Designing an antibody Fv against ribosomal protein bS20

The target is small ribosomal subunit protein bS20 from Prochlorococcus marinus.

Target sequence: MANNKSAKKRIQIAERNRLNNKSYKSTVRTLTKKTLENCEKYKKEPNEDNMNLVKTSLNKAFSLIDKAVKKNVLHKNNGANKKSKINKFVKTALNIK

Starting Fv, numbered sequentially along each chain: VH: QVQLQESGPGLVKPSETLSLTCTVSGFSSSSGFPHWVRQAPGKGLEWLGVILLLGMPKYNTPFTSRLTISVDTSKNQFSLKLSSVTAADTAVYYCARSYHNALDHWGQGTLVTVSS VL: EIVLTQSPDFQSVTPKEKVTITCRASQSIGTYLHWYQQKPDQSPKLLIKHASTLLSGIPSRFSGSGSGTDFTLTINSLEAEDAATYYCQQWSGNLLTFGQGTKLEIK

Here is the predicted structure of the unmutated complex.
């Protein structure tokens, strides 16, 4: 029955990591949704200000993914795949080939 | 702080493709976009197009069939190709950068002459 | 396409006088109207953005006004260095357009 404090600490660390990962993933999904909403706004009123809204929300999503990779919440391959998916969604929404 | 410089051939033969590059240097935190503008000798400014997010181009209506604008982010460059040129395409070509729908940074311009 | 029509096309002016240049848009553009100065053999220089906001380093004798379709650039005491061509520009929608230009010369 050695090291009961070590086992308790591992459980606490695992739960903290799970909540942090869930927070990052939830925020990335929210920013992706906002980015697509901004794409629809641009399509209805195609001006630079509305394109800047798309750009700003997309950059925020990428920044958060980069931070998650740096903090080892995501593997670098998972981060790259998420960025690629978001880019594809935005290109489809804006009819970019 | 941001600087733009056009480069490319100054002489192009009729029916050929005019090709220019704009190199962007200096520190940039702007959310603006790169544009091409031209000015025929003694004439006014004519907007050609812009590259928006993810390489999405927008072209002025007369140029939609002849104009290609593209970006190379790895080299901090964007480019212009105008096909099937005529003497009417002789102009000073500017690259520029927008911020809040105004063009606040301009290159010095490069004259391109279309002549046989 | 939004057409910008400037008036006059050309004006010969005396130093120290007030100069007014107009720009009319073919449809409402709110305040998304910008003014440029271009001296011979130089790139255009942004003077005023969003109808009335003077850029840093531009002399206070320059001012802009207007909204909707009618816009004015004013030079309140013309200096010799103000001899140039002036353009209005809009990008309130899909396509960017310039006015045809107004050339100012010194008498």
């Amino acid at each position: 029955m050695a090291n009961n404090k070590s086992a308790k600490k591992r459980i606490q660390i695992a739960e903290r990591n799970r909540l942090n990962n869930k927070s990052y993933k939830s925020t990335v999904r929210t920013l992706t949704k906002k980015t697509l909403e901004n794409c629809e706004k641009y399509k209805k009123e195609p001006n630079e200000d509305n394109m800047n809204l798309v750009k700003t929300s997309l950059n925020k999503a990428f920044s958060l993914i980069d931070k998650a990779v740096k903090k080892n919440v995501l593997h670098k391959n998972n981060g790259a795949n998420k960025k690629s998916k978001i880019n594809k969604f935005v290109k489809t929404a804006l009819n970019i080939k | 702080q941001v600087q733009l410089q056009e480069s490319g051939p100054g002489l192009v033969k009729p029916s050929e493709t005019l090709s220019l590059t704009c190199t962007v240097s200096g520190f940039s935190s702007s959310s603006g976009f790169p544009h091409w503008v031209r000015q025929a000798p003694g004439k006014g400014l004519e907007w050609l197009g812009v590259i928006l997010l993810l390489g999405m181009p927008k072209y002025n209506t007369p140029f939609t069939s002849r104009l290609t604008i593209s970006v190379d982010t790895s080299k901090n460059q964007f480019s212009l190709k105008l096909s099937s040129v005529t003497a009417a395409d002789t102009a000073v070509y500017y690259c520029a950068r927008s911020y809040h729908n105004a063009l606040d940074h301009w290159g010095q311009g490069t004259l391109v002459t279309v002549s046989s | 396409e939004i057409v910008l029509t400037q008036s006059p096309d050309f004006q010969s002016v005396t130093p120290k006088e007030k100069v007014t240049i107009t720009c009319r848009a073919s449809q409402s553009i709110g305040t998304y109207l910008h003014w440029y100065q271009q001296k011979p053999d130089q790139s255009p220089k942004l003077l005023i953005k969003h109808a009335s906001t003077l850029l840093s380093g531009i002399p206070s004798r320059f001012s802009g006004s207007g909204s909707g379709t009618d816009f004015t650039l004013t030079i309140n005491s013309l200096e010799a260095e103000d001899a140039a061509t002036y353009y209005c520009q809009q990008w309130s929608g899909n396509l960017l357009t310039f006015g045809q230009g107004t050339k100012l010369e010194i008498k």

All structures and outcomes here are computed predictions rather than measurements, and real binding may differ.

Trial 1. VL Trp91, in CDR-L3, rests against target Glu48. Is VL Trp91Tyr predicted to give the target a stronger partner than the starting sequence? Result: No, an equivalent one, so the start remains the parent sequence. Tyrosine keeps the Glu48 contact, suggesting that a smaller aromatic ring suffices. Hydrogen bonds from VL to target Pro46 and Asp49 disappear, perhaps offset by new ones from CDR-H1 to target Asn52 and Lys55.

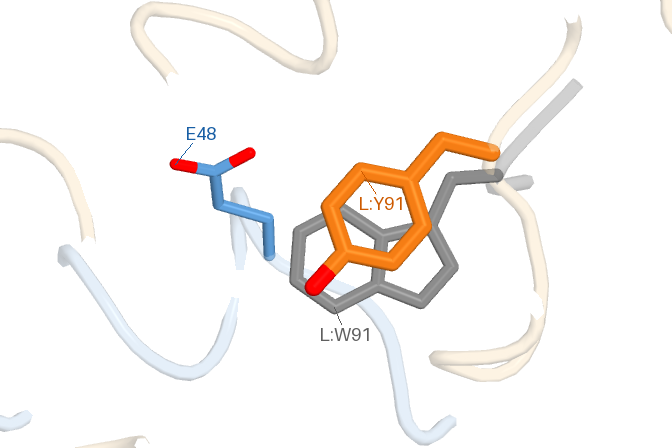
VL Trp91Tyr beside target Glu48, with the old side chain gray, the new one orange and the target blue. Here and below, any dashes link polar atoms that lie close in one sampled model; the text follows the consensus of the predictions, so the two can differ.

Trial 2. VH Lys58, in CDR-H2, grazes target Tyr42, while VL Trp91 meets target Glu48. With VH Lys58Tyr and VL Trp91Asn, would the modelled complex be more or less stable? Result: Far less stable, and both are dropped. No reliable binding arrangement emerges. Since tyrosine is tolerated at VL 91, losing the ring altogether may be costly, although the VH substitution could also be responsible.

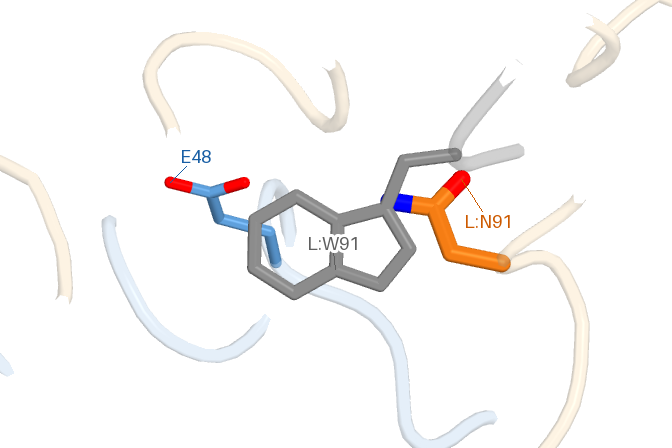
VL Trp91Asn with target Glu48.

Trial 3. VH Phe33, in CDR-H1, lies against target Glu48 and Met51, and VH Leu52, in CDR-H2, also touches that methionine. Does the variant with VH Phe33Val and Leu52Phe show enhanced predicted affinity over the parent sequence? Result: No, greatly diminished, and neither is kept. The binder cannot be placed with confidence. Shrinking one side chain while enlarging the other may spoil their shared fit around target Met51.

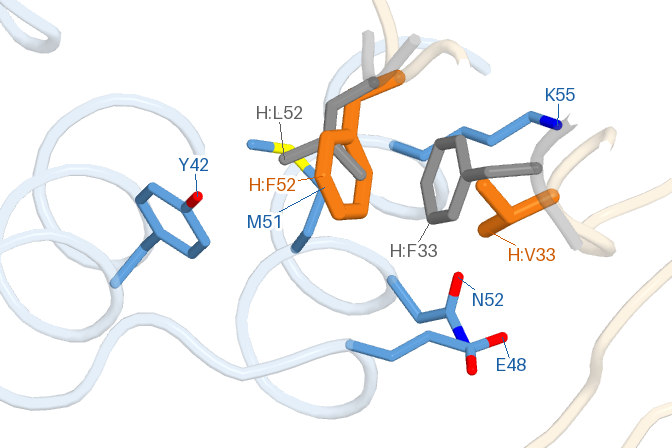
VH Phe33Val and Leu52Phe with target Tyr42, Glu48, Met51, Asn52 and Lys55.

Trial 4. VL Asn94, in CDR-L3, touches target Pro46, and their backbones share a hydrogen bond. Could VL Asn94Leu give the binder a tighter predicted hold? Result: No, a looser hold, so asparagine stays. Leucine still touches the proline, but the backbone bond goes, as does the bond from VL Tyr32 to target Asp49, while CDR-H1 gains contacts. Trial 1 shows a similar exchange without penalty, so the contacts do not explain this decline.

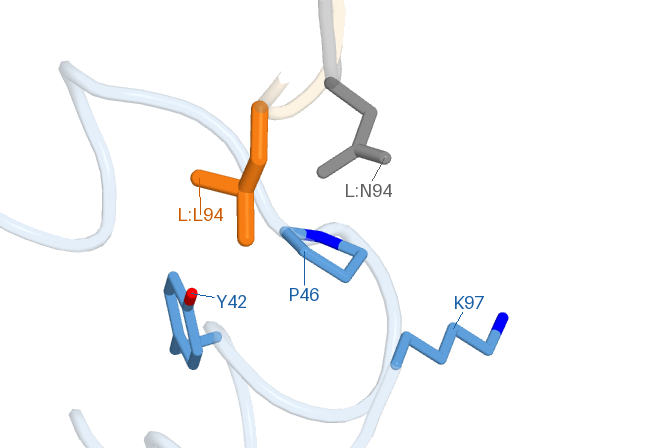
VL Asn94Leu with target Tyr42, Pro46 and Lys97.

Trial 5. VH Leu54, in CDR-H2, sits against Val90 and Lys91 on a target helix. Would VH Leu54Thr hurt or help how the binder sticks? Result: It is predicted to hurt badly and is discarded. No dependable placement is found. Threonine is shorter than leucine and branches close to the backbone, so it may fail to reach the helix or may disturb the loop.

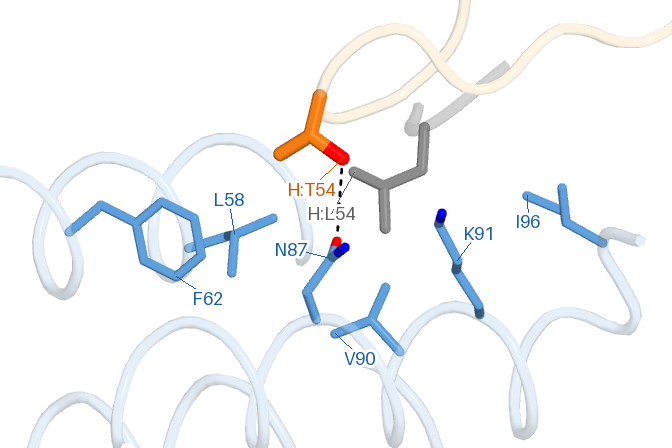
VH Leu54Thr with target Leu58, Phe62, Asn87, Val90, Lys91 and Ile96.

Trial 6. VH Leu53, in CDR-H2, nestles against Met51, Val54, Lys55 and Leu58 along a target helix. VL Gly93, in CDR-L3, brushes target Pro46 and Asn47. Are VH Leu53Met and VL Gly93Arg expected to give the target a stronger partner? Result: No, a weaker one, and the parent sequence stands. Methionine additionally reaches target Val90 and Leu94, while arginine remains peripheral. The cost may lie in VH Lys58 approaching the similarly charged target Lys97, or in lost VL hydrogen bonds, but neither substitution is tested alone.

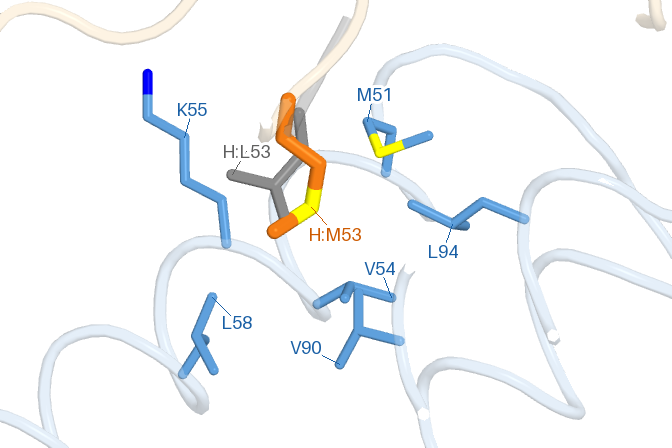
VH Leu53Met with target Met51, Val54, Lys55, Leu58, Val90 and Leu94.

Trial 7. VH Leu53 covers the helical patch around target Val54, and VL Asn94 bonds to the backbone of target Pro46. If VH Leu53Met and VL Asn94Phe went in, would the computed complex be more or less stable? Result: Less stable, so neither is retained. The binder shifts, bringing the methionine to target Val90 and Leu94 and the phenylalanine to target Lys97. VH Phe33, Ser98 and Asn101 lose their interactions with target Glu48, which plausibly outweighs the added packing.

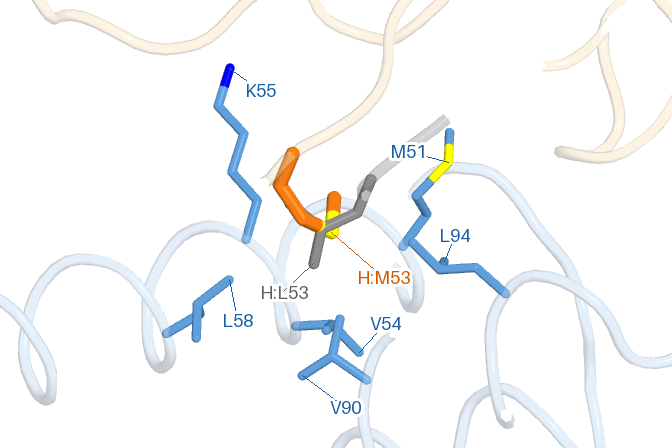
VH Leu53Met among target Met51, Val54, Lys55, Leu58, Val90 and Leu94.

Trial 8. VH Leu54 contacts target Val90 and Lys91, and VH Lys58 only skims target Tyr42. Does the variant with VH Leu54Trp and Lys58Ile show enhanced modelled affinity? Result: No, sharply diminished, and the pair is set aside. Tryptophan adds target Leu58 and Asn87 to its neighbours, isoleucine stays marginal, and VH Leu53 loses target Val54. The bulky ring may displace the adjacent leucine, though removing the lysine could matter too.

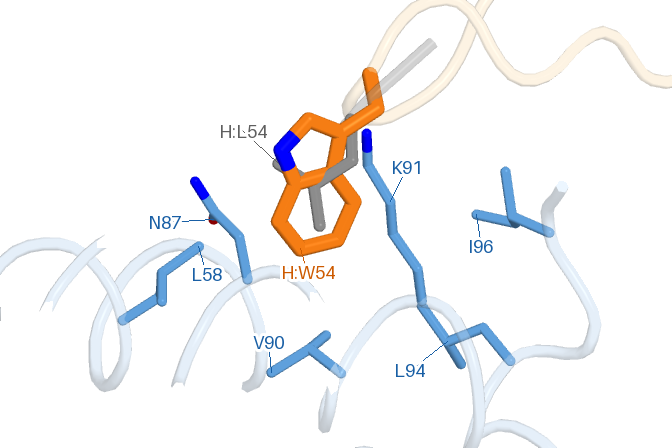
VH Leu54Trp with target Leu58, Asn87, Val90, Lys91, Leu94 and Ile96.

Trial 9. VH Phe33 spans target Glu48 and Met51, while VL Asn94 engages target Pro46. Could VH Phe33Val with VL Asn94Phe tighten the predicted hold? Result: No, it loosens, leaving the parent sequence unchanged. Valine keeps target Glu48 but misses Met51. The new phenylalanine touches target Pro46, Ile96 and Lys97 without the former backbone bond, and VL Tyr32 loses its bond to target Asp49. Reduced coverage of the helix and loss of the asparagine may both contribute.

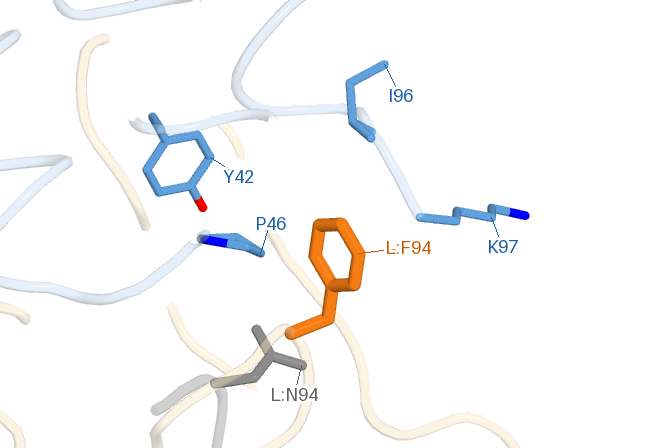
VL Asn94Phe with target Tyr42, Pro46, Ile96 and Lys97.

Trial 10. In CDR-H3, VH His100 lightly touches target Glu48, and VH Asn101 bonds to it through the binder's backbone. Would VH His100Lys and Asn101Lys hurt or help binding? Result: They are predicted to hurt severely, and both are rejected. The complex has no trustworthy arrangement. Positive charges might seem suited to target Glu48 and Asp49, but long, adjacent lysines may repel each other or distort a loop whose backbone does the bonding.

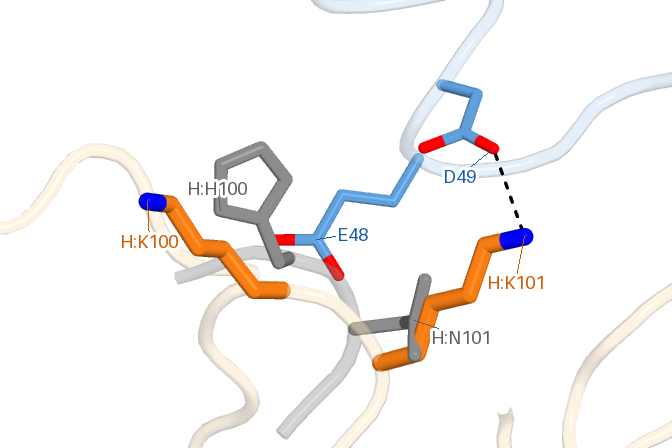
VH His100Lys and Asn101Lys with target Glu48 and Asp49.

Trial 11. VH Leu53 lies among target Met51, Val54, Lys55 and Leu58. Does VH Leu53Gln give the target a stronger predicted partner? Result: No, a far weaker one, so leucine is retained. Where this variant would sit is uncertain. A polar amide probably pays to shed its water on this largely hydrophobic patch without finding hydrogen bonds in return.

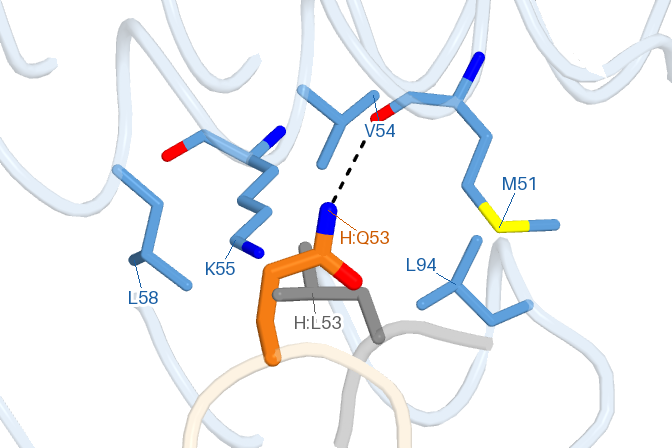
VH Leu53Gln with target Met51, Val54, Lys55, Leu58 and Leu94.

Trial 12. VH Phe33 touches target Glu48 and Met51, next to the patch occupied by VH Leu53. With VH Phe33Tyr and Leu53Phe, would the modelled complex be more or less stable? Result: More stable, and this becomes the parent sequence. Tyrosine keeps target Glu48 and trades Met51 for a hydrogen bond to Asn52. Phenylalanine retains the leucine's partners, while VH Ser98 loses its bond to target Glu48. The added hydroxyl, fuller coverage of the hydrophobic patch, or both could explain the gain.

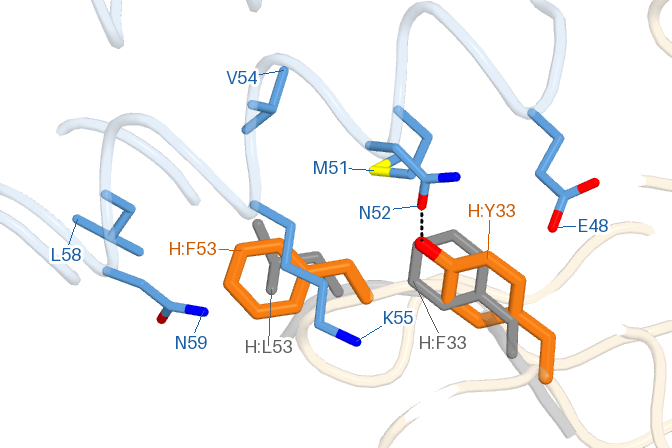
VH Phe33Tyr and Leu53Phe with target Glu48, Met51, Asn52, Val54, Lys55 and Leu58.

Trial 13. VH Pro57, in CDR-H2, has no consistent target contact, and the backbone of VH Asn101 bonds to target Glu48. Does the variant with VH Pro57Thr and Asn101Asp show enhanced computed affinity? Result: Yes, slightly enhanced, and both carry forward. The binder repositions, with VH Tyr33 gaining target Met51 and Lys55, VH Phe53 exchanging target Val54 for Leu94, and VH Leu54 leaving target Val90 and Lys91. Threonine just reaches target Ile96. Aspartate keeps the existing bond, presses against target Asn47 and Glu48, and adds a bond to the latter's backbone. Repulsion between the acids may limit the benefit, which cannot be assigned to either substitution alone.

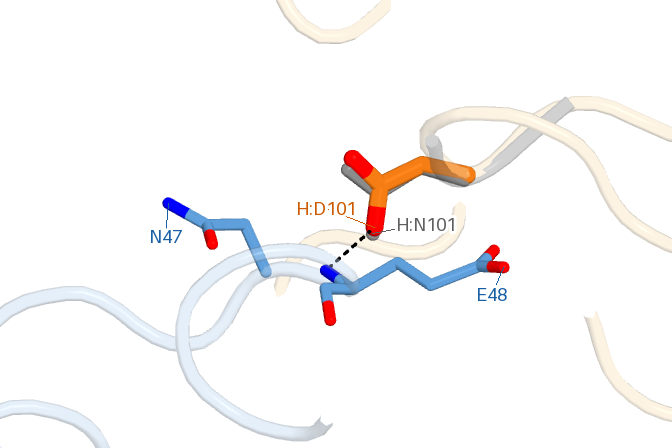
VH Asn101Asp with target Asn47 and Glu48, the previous binder superimposed on the new placement.

Trial 14. VH Leu54 now rests on target Leu58 and Phe62. Could VH Leu54Gln give the binder a tighter predicted hold? Result: Yes, a tighter hold, and it joins the parent sequence. Glutamine preserves those contacts and hydrogen-bonds to target Asn59. VH Phe53 regains target Val54, and VH Met56 reaches target Asn87. Longer than threonine and slimmer than tryptophan, glutamine seems able to pack while offering a polar tip, although those alternatives were tried before the binder shifted.

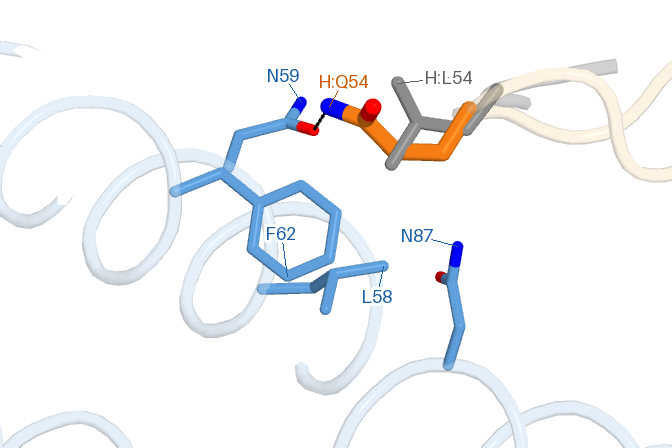
VH Leu54Gln with target Leu58, Asn59, Phe62 and Asn87.

Trial 15. VH Phe53 bridges target Met51, Val54, Lys55, Leu58, Val90 and Leu94, while VH Tyr99, in CDR-H3, grazes target Glu48. Would VH Phe53Glu and Tyr99Asn hurt or help how the binder sticks? Result: They are expected to hurt greatly, and neither is adopted. No convincing complex emerges. Placing a charge on the hydrophobic patch is a likely cause, consistent with trial 11, though losing the tyrosine may contribute.

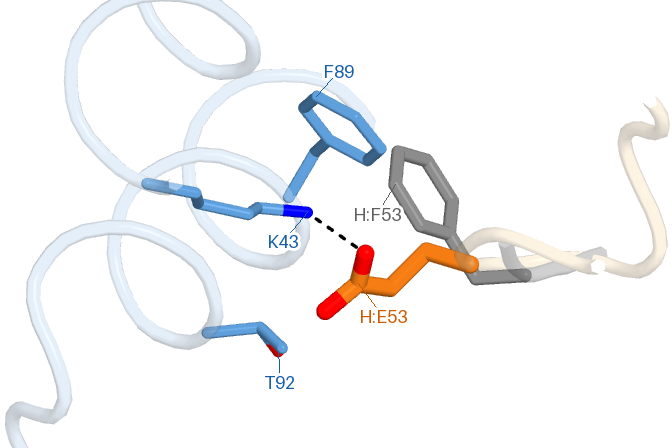
VH Phe53Glu with target Lys43, Phe89 and Thr92, the previous binder superimposed on the new placement.

The best design comes from trial 14 and is predicted to bind far better than the start, with a confidently modelled interface. It carries VH Phe33Tyr, Leu53Phe, Leu54Gln, Pro57Thr and Asn101Asp, with VL unchanged.

Final sequence: VH: QVQLQESGPGLVKPSETLSLTCTVSGFSSSSGYPHWVRQAPGKGLEWLGVILFQGMTKYNTPFTSRLTISVDTSKNQFSLKLSSVTAADTAVYYCARSYHDALDHWGQGTLVTVSS VL: EIVLTQSPDFQSVTPKEKVTITCRASQSIGTYLHWYQQKPDQSPKLLIKHASTLLSGIPSRFSGSGSGTDFTLTINSLEAEDAATYYCQQWSGNLLTFGQGTKLEIK

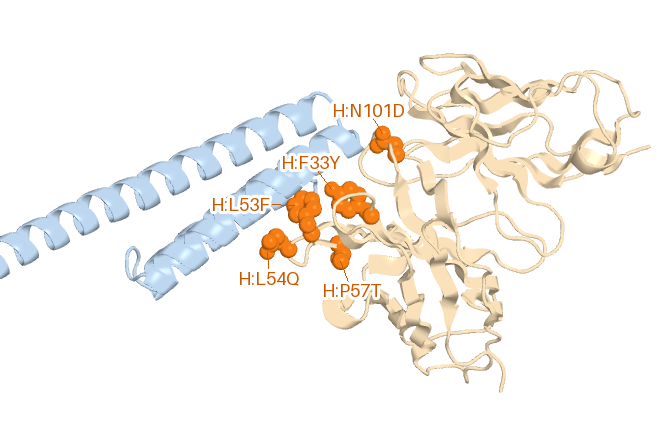
The final complex, with the target pale blue, the binder pale orange and side chains that differ from the start as orange spheres.

Against this target, the predictions favor a hydrophobic centre bordered by hydrogen bonds. At the centre, VH 53 needs a nonpolar side chain, with phenylalanine covering the target's helical surface from Met51 and Leu58 across to Val90 and Leu94. VH Leu52 and Met56 extend that packing. At the border, the favored residues both pack and bond: VH Tyr33 with target Asn52, and VH Gln54 with target Asn59.

Around target Glu48 and Asp49, the predictions favor the hydrogen bonds of VH Ser98, His100 and Asp101, supported by VL Tyr32 at target Glu45 and Asn47. They also favor keeping an aromatic ring at VL 91 and asparagine at VL 94.

The clearest things to avoid are a polar residue at VH 53, threonine at VH 54 and a hydrophobic replacement at VL 94. Valine at VH 33, tryptophan at VH 54 and lysines at VH 100 and 101 also look unfavorable, though only from paired substitutions. Extra contact or opposite charge alone does not ensure better predicted binding.